The target is an SH3b domain-containing protein from the Bacillus cereus group.

Target sequence: MWTHKDITYKLGGTDHEDPLDYLKSHGVSESKFRTDVLKAYNGHSVTVEAKPQPSESVTEASGVAYIDGFNVNLRSGPSTSNVVIRQLEKGESYKVWGKLGNWLNLGGNQWIYHDSSYIRYNSGKDESIIGKRVESKVNSLNYYNRPTWNKSYAAGTVDTGLGFTIIDKISVNGSPQYKVKNSRGNVFYITASLYYVQVK

Starting minibinder sequence: QEEEEEEDRYYGMLFELADMFFREMEKLAEELKKAKAKGDKKGAEEILERLRKMLAFLKQFKSESDFMAIVYRELKKILAAQ

Folding the sequences together gives this model.
Amino acid sequence: MWTHKDITYKLGGTDHEDPLDYLKSHGVSESKFRTDVLKAYNGHSVTVEAKPQPSESVTEASGVAYIDGFNVNLRSGPSTSNVVIRQLEKGESYKVWGKLGNWLNLGGNQWIYHDSSYIRYNSGKDESIIGKRVESKVNSLNYYNRPTWNKSYAAGTVDTGLGFTIIDKISVNGSPQYKVKNSRGNVFYITASLYYVQVK
Amino acid sequence: QEEEEEEDRYYGMLFELADMFFREMEKLAEELKKAKAKGDKKGAEEILERLRKMLAFLKQFKSESDFMAIVYRELKKILAAQ
């Protein structure tokens, strides 16, 4: 079981001051670290899967999928039980027409599984939110002066009901942020997670 | 340069974990409300114990992540209302 005490003891006992260097030197993957932290939460059943399961219905989607792996399976449907039509190669790109969970439709009966290790998917901008206001749902929510999750780059906080004008939505290390501006035009970055914010 | 990228990845991972804890906290709070509404005192106490363990765990990480600190604070509010 990996606890805060275990993390502090191991890092302090080696005189390391950067926990990322310790994890790297011991070959701990991001996934293993997440799992170990959850196990240290004392065995509560917290799903470590990336996302809750979305609707079974195929939804319209847009943007471009870039193939970043070798021999990426193109399937006839949105399941590993569907036959592989052919394999796609690194450097290819395809317009996305729809999605079902993590499956991207490339047109007709052509589907790929979106795994960020071999697919880069740029879904295109959601223009319907540009110019809308994002507001905090919690007190003391940090916002940043660069696209990061590191609190050392926090530019300040907003309390419940305060917020900014949205000018873009971006991905930062796999999680969404809004690029925003205040009334003076200063640019900041804030979480796009609906646990912390709402869009008016 | 490589160190900055690894540090950003670490804090991004902490945000993802905080998001997962926020989801679990909301799930358990809703189940607690349901258990109390139907008079399930044993179920309510089991859920409260899980929330208390989550609070103790989050306390250890609240200095590492502002999102962990927010989840900790929100969970304290939920427990104080009981």

Every structure and binding effect here is computed rather than measured.

We begin with Phe15→Met and Arg23→Lys, both in the binder's first helix. The modelled interaction gets stronger. Phe15 lies against the target's Trp149, Ser175, Thr191, Ser193 and Tyr196, while methionine keeps only the two aromatic partners. Lysine, like arginine, rests on target Tyr195. The binder shifts, bringing its Phe67 against target Leu141. A flexible methionine may let it settle better, though we cannot separate the substitutions. Both carry forward as the current lead.

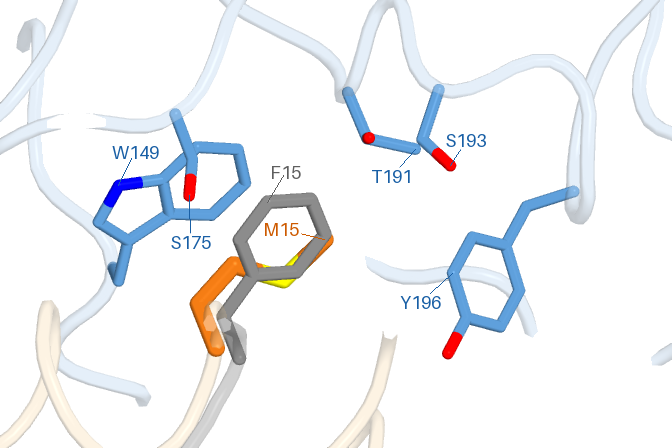
Phe15→Met, with the old side chain gray, the new one orange, and target Trp149, Ser175, Thr191, Ser193 and Tyr196 blue. These views use one predicted model apiece and draw its polar contacts as dashes; the text counts only contacts that most of the models share.

The next candidate pairs Met15→Glu with Arg50→Glu in helix 2, and the predicted interaction becomes much weaker. Glu15 stays on target Trp149 and hydrogen-bonds to Ser175, but gives up Tyr196. Glu50 picks up target His44. One plausible cost is placing a charge, which prefers water, against an aromatic surface.

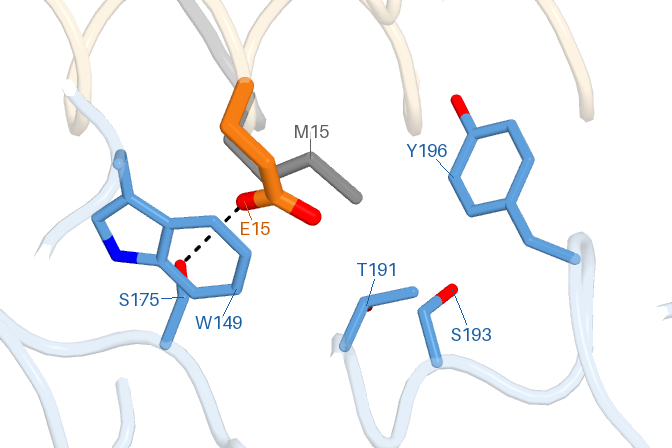
Met15→Glu among target Trp149, Ser175 and Tyr196.

With Glu3→Asp and Glu7→His, early in helix 1, the modelled interaction weakens. Position 3 has no lasting contact either way, and position 7 only grazes the target. The binder moves and its Glu26 leaves target Tyr195, but the local contacts offer little explanation.

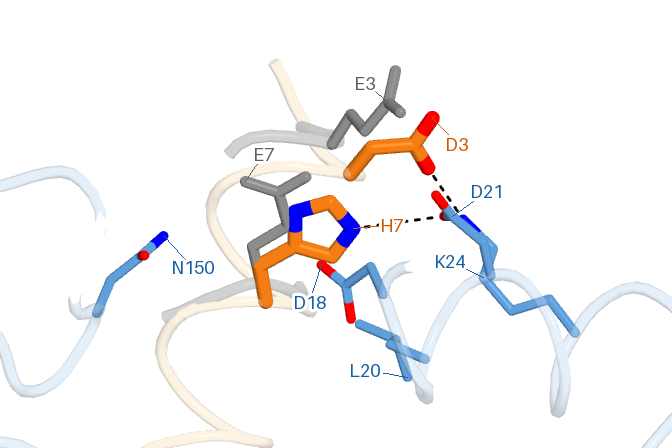
Glu7→His and Glu3→Asp, shown with target Asp18, Leu20 and Asn150.

Now take Asp8→Phe, Asp19→Thr, Phe22→Leu and Phe57→Tyr. The computed interaction is far weaker. Asp8 hydrogen-bonds to target Thr148 and, through its backbone, Asn173; phenylalanine replaces those bonds with packing. Thr19 trades a hydrogen bond to target Ser193 for bonds to Tyr196, Leu22 keeps the same partners, and Tyr57 moves from target Trp2 and Val37 to Pro19. Binder Glu4 also loses target Arg146 and Tyr153, so the polar anchoring of helix 1 may be what suffers.

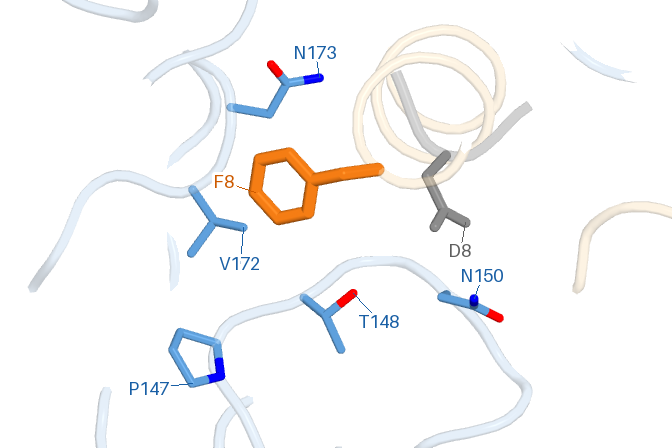
Asp8→Phe beside target Thr148, Val172 and Asn173.

Combining Tyr11→Gly with Met15→Phe makes the modelled interaction much weaker. Phenylalanine recovers its original contacts, but where Tyr11 leans on target Trp149 and Asn150, glycine scarcely reaches Trp149. Glycine also tends to loosen helices, which could add to any cost of giving up methionine.

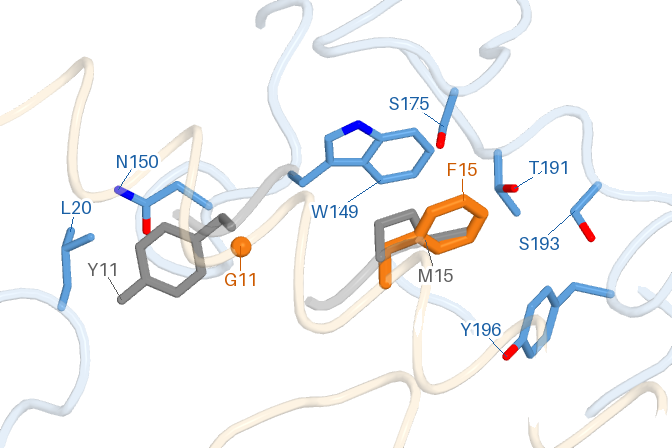
Met15→Phe and Tyr11→Gly with target Trp149, Asn150 and Tyr196.

Another candidate changes helix 1 through Arg9→Thr, Met15→Trp, Met20→Asp and Glu24→Leu. The predicted interaction weakens sharply. Position 9 loses its salt bridge to target Glu30, and tryptophan reaches target Trp149 but misses Tyr196. Asp20 exchanges packing against target Leu38 for a salt bridge with Arg34, while Leu24 only brushes target Tyr41. Binder Glu4 loses its polar partners too, and the new bridge apparently cannot compensate.

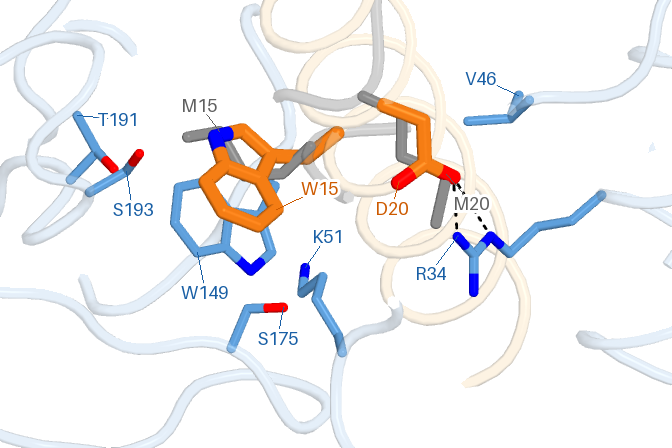
Met15→Trp and Met20→Asp with target Arg34, Trp149 and Ser175.

What about Arg9→Tyr with Ala18→Met, in the same helix? The modelled interaction is far weaker, and the binder cannot be placed reliably. Tyrosine removes the charge that pairs with target Glu30, and methionine might crowd the spot where alanine just reaches target Tyr196. Both ideas are guesses from the old contacts.

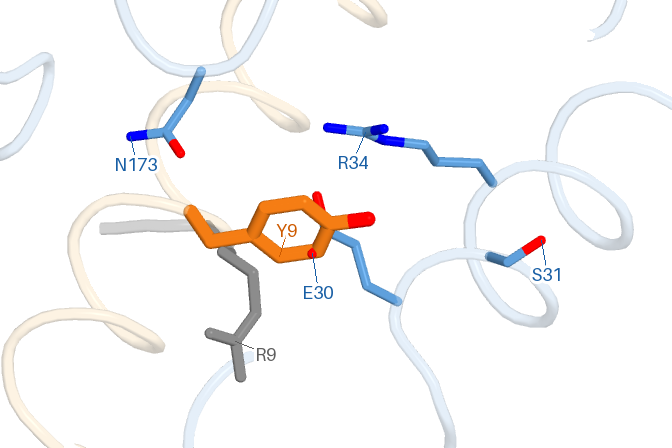
Arg9→Tyr, laid onto the earlier design's pose, with target Glu30, Arg34 and Asn173.

Glu7→Ala, Leu17→Tyr, Arg50→Gln and Ala56→Gln together give a weaker computed interaction. Positions 7, 50 and 56 hardly engage the target before or after. Position 17, in helix 1, switches from target Leu38 to Phe33. As the binder moves, its Met13 loses target Phe33 and Arg34, and its Glu16 loses the salt bridge to Arg34. The larger ring may be displacing its neighbours.

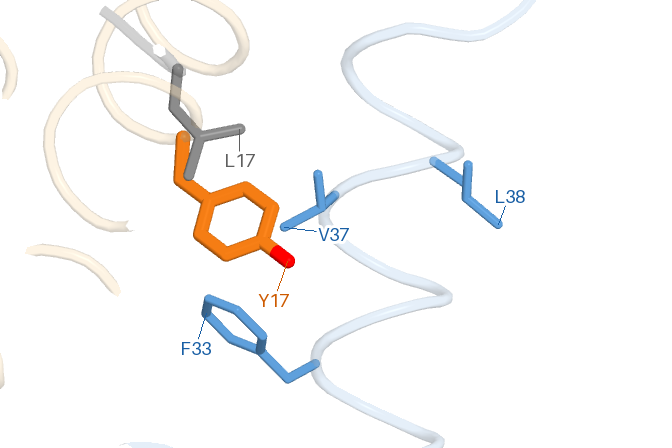
Leu17→Tyr beside target Phe33, Val37 and Leu38.

Next come Asp8→Ile, Lys23→Glu, Phe57→Tyr and Phe67→Tyr, and the modelled interaction gets much weaker. In helix 3, Tyr67 adds a hydrogen bond to target Tyr144. Glu23 still rests on target Tyr195, and Tyr57 moves to target Pro19 and Tyr22. Isoleucine, however, makes none of Asp8's hydrogen bonds, and binder Glu4 again lets go of target Arg146 and Tyr153. That repetition suggests a nonpolar residue at position 8 unsettles this end of the helix.

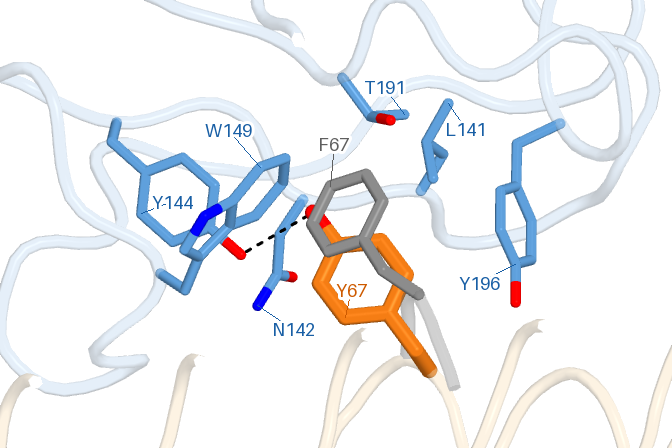
Phe67→Tyr among target Leu141, Tyr144, Trp149 and Tyr196.

We turn to Glu2→Met, Tyr11→Ala, Glu16→Gln and Arg50→Glu. The predicted interaction strengthens. Ala11 retains contact with target Trp149 and Asn150, so a small, helix-friendly side chain seems sufficient. Gln16 trades salt bridges with target Arg34 and Lys51 for a hydrogen bond to the backbone of Asn173. The binder repositions, and its Glu7 bonds to target Asn150, while positions 2 and 50 make no persistent contact. No single substitution can take the credit, and all four enter the current lead.

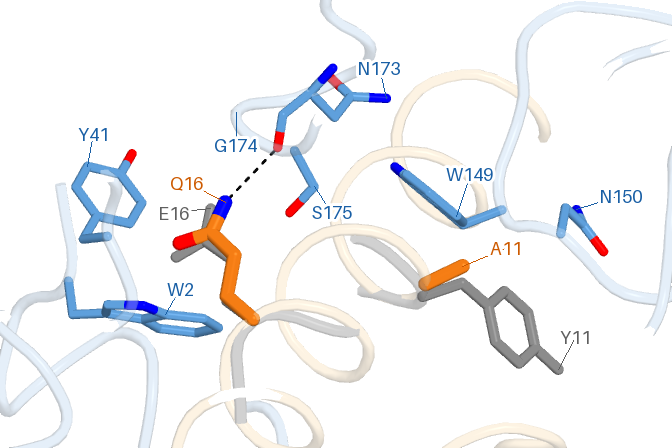
Glu16→Gln and Tyr11→Ala, with the old binder laid onto the new pose, near target Trp149, Asn150 and Asn173.

On that background, Asp8→Asn, Met15→Gln, Leu17→Lys and Phe57→Asp weaken the modelled interaction. Asn8 keeps hydrogen bonds to target Thr148 and Asn150 but loses Asn173. Gln15 behaves like the earlier glutamate, gaining target Ser175 and losing Tyr196. Lys17 leaves target Phe33, and position 57 has no stable partner in either model. Lost hydrophobic packing is a reasonable reading.

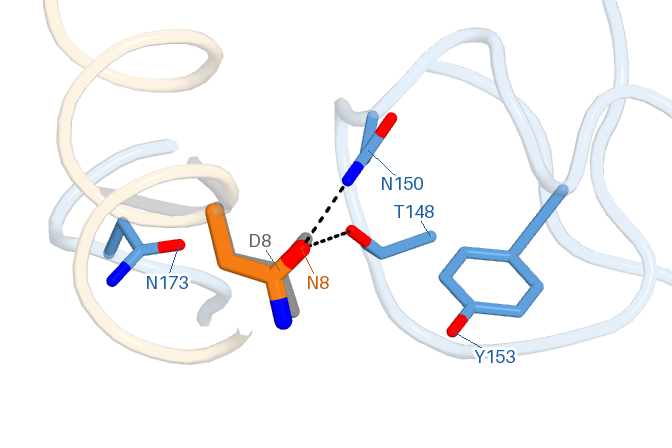
Asp8→Asn with target Thr148, Asn150 and Asn173.

For Tyr10→Phe, Gly12→Gln, Met15→Tyr and Asp19→Pro, the computed interaction is far weaker, with no trustworthy placement of the binder. Proline could disrupt helix 1 where it meets target Tyr195, and phenylalanine lacks the hydroxyl that probably bonds to the backbone of target Lys10. Larger side chains at 12 and 15 might also crowd target Trp149.

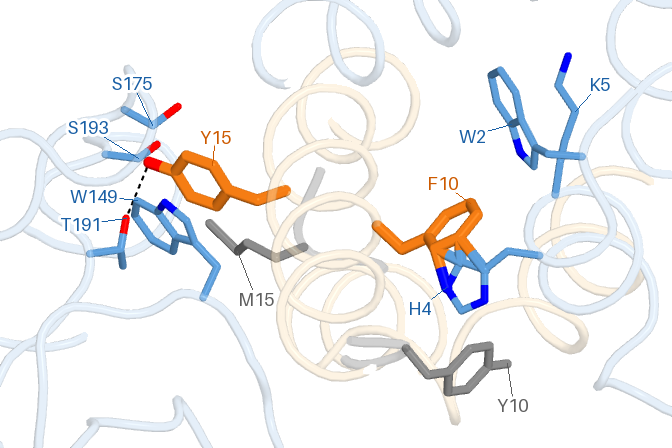
Met15→Tyr and Tyr10→Phe with target Trp2, Trp149 and Ser175.

Consider Met13→Leu, Lys53→Arg, Phe67→Leu and Glu74→Met. Here the modelled interaction weakens greatly. Leu67 keeps target Trp149 and Tyr196 but drops Leu141, Tyr144 and Thr191. Position 13 moves from target Trp2 to Glu30, while 53 and 74 remain peripheral. In the shifted complex, binder Met15 loses target Tyr196, and binder Arg73 loses the backbone of target Asn139. These wider losses may matter more than the missing ring.

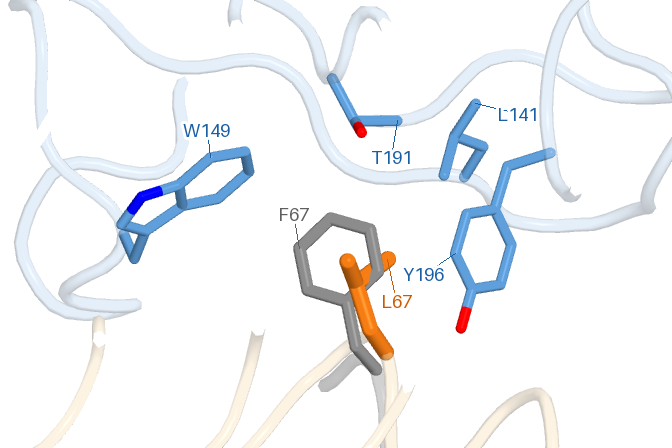
Phe67→Leu, with the old binder laid onto the new pose, among target Leu141, Trp149, Thr191 and Tyr196.

The following candidate carries Asp19→Glu and Phe67→Val, and the predicted interaction grows stronger. Asp19 lies against target Tyr195, whereas the longer glutamate touches and hydrogen-bonds to Ser193. Valine gives up most of the ring's contacts but stays against target Tyr196, bonding to it through its own backbone. Extra reach at 19 and less bulk at 67 may suit the adjusted pose, though neither is tested alone. Both join the current lead.

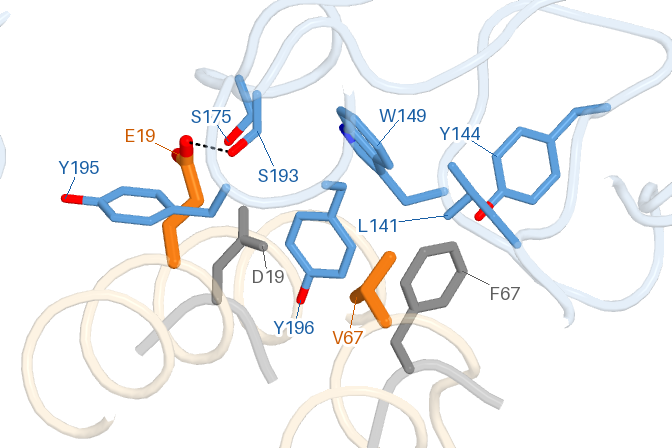
Phe67→Val and Asp19→Glu with target Trp149, Ser193, Tyr195 and Tyr196.

Glu7→Asp, Ala11→Met, Glu64→Leu and Asp66→Glu leave the modelled interaction much weaker, and no dependable pose emerges. In the current lead, Asp66 of helix 3 hydrogen-bonds to target Asn142 and Tyr144, a geometry that a longer side chain could spoil. Position 11 also changes against target Trp149, while 7 and 64 start with only glancing contacts. The cause remains uncertain.

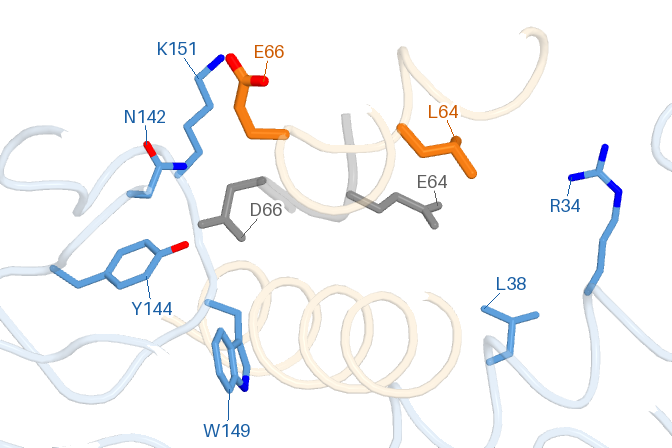
Asp66→Glu and Glu64→Leu with target Asn142, Tyr144 and Lys151.

With Glu6→Pro in helix 1 and Glu64→Leu in helix 2, the computed interaction gets far weaker. Neither position has much contact before or after. Yet binder Glu4 swaps target Arg146 and Tyr153 for Asn173, and binder Asp8 loses its backbone bond to that asparagine. Proline may distort the helix between these two anchors.

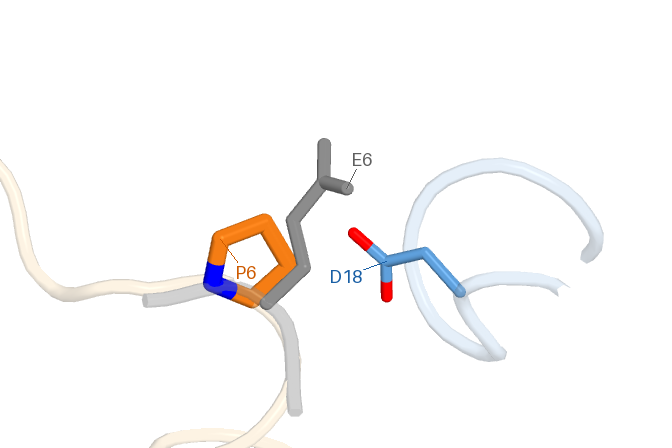
Glu6→Pro, with the old binder laid onto the new pose, and target Asp18.

The best design overall therefore carries Glu2→Met, Tyr11→Ala, Phe15→Met, Glu16→Gln, Asp19→Glu, Arg23→Lys, Arg50→Glu and Phe67→Val. Its modelled interaction is much stronger than the starting design's, and its interface is predicted with confidence.

Final sequence: QMEEEEEDRYAGMLMQLAEMFFKEMEKLAEELKKAKAKGDKKGAEEILEELRKMLAFLKQFKSESDVMAIVYRELKKILAAQ

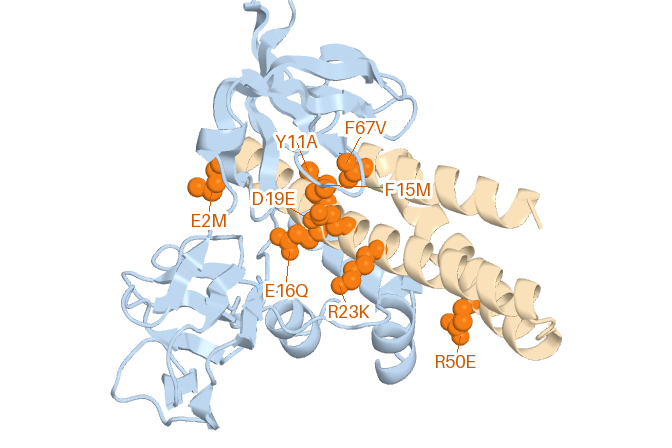
The whole final complex, with the target pale blue, the binder pale orange, and side chains that differ from the start as orange spheres.

So what does this target want? Reading across these combined substitutions, the predictions favor modest hydrophobic side chains against its Trp149 and Tyr196: alanine at binder position 11, methionine at 15 and valine at 67. Size alone is no guide, since the candidate with Leu67 fares poorly. Around them, binder Phe22 covers target Tyr195 and Tyr196, binder Ile70 meets target Val138 and Leu141, and binder Leu17, Phe57 and Phe61 gather on target Phe33.

The predictions also favor well-placed polar groups. On helix 1, Glu4 pairs with target Arg146, Asp8 with target Thr148, Gln16 with the backbone of target Asn173, and Glu19 with target Ser193. On helix 3, Asp66 bonds to target Asn142 and Tyr144, and Arg73 to the backbone of target Asn139. The models argue against proline within helix 1, glycine at 11, nonpolar residues at 8, and polar or bulky aromatic residues at 15. An added contact seems worth little when these anchors are lost along the way.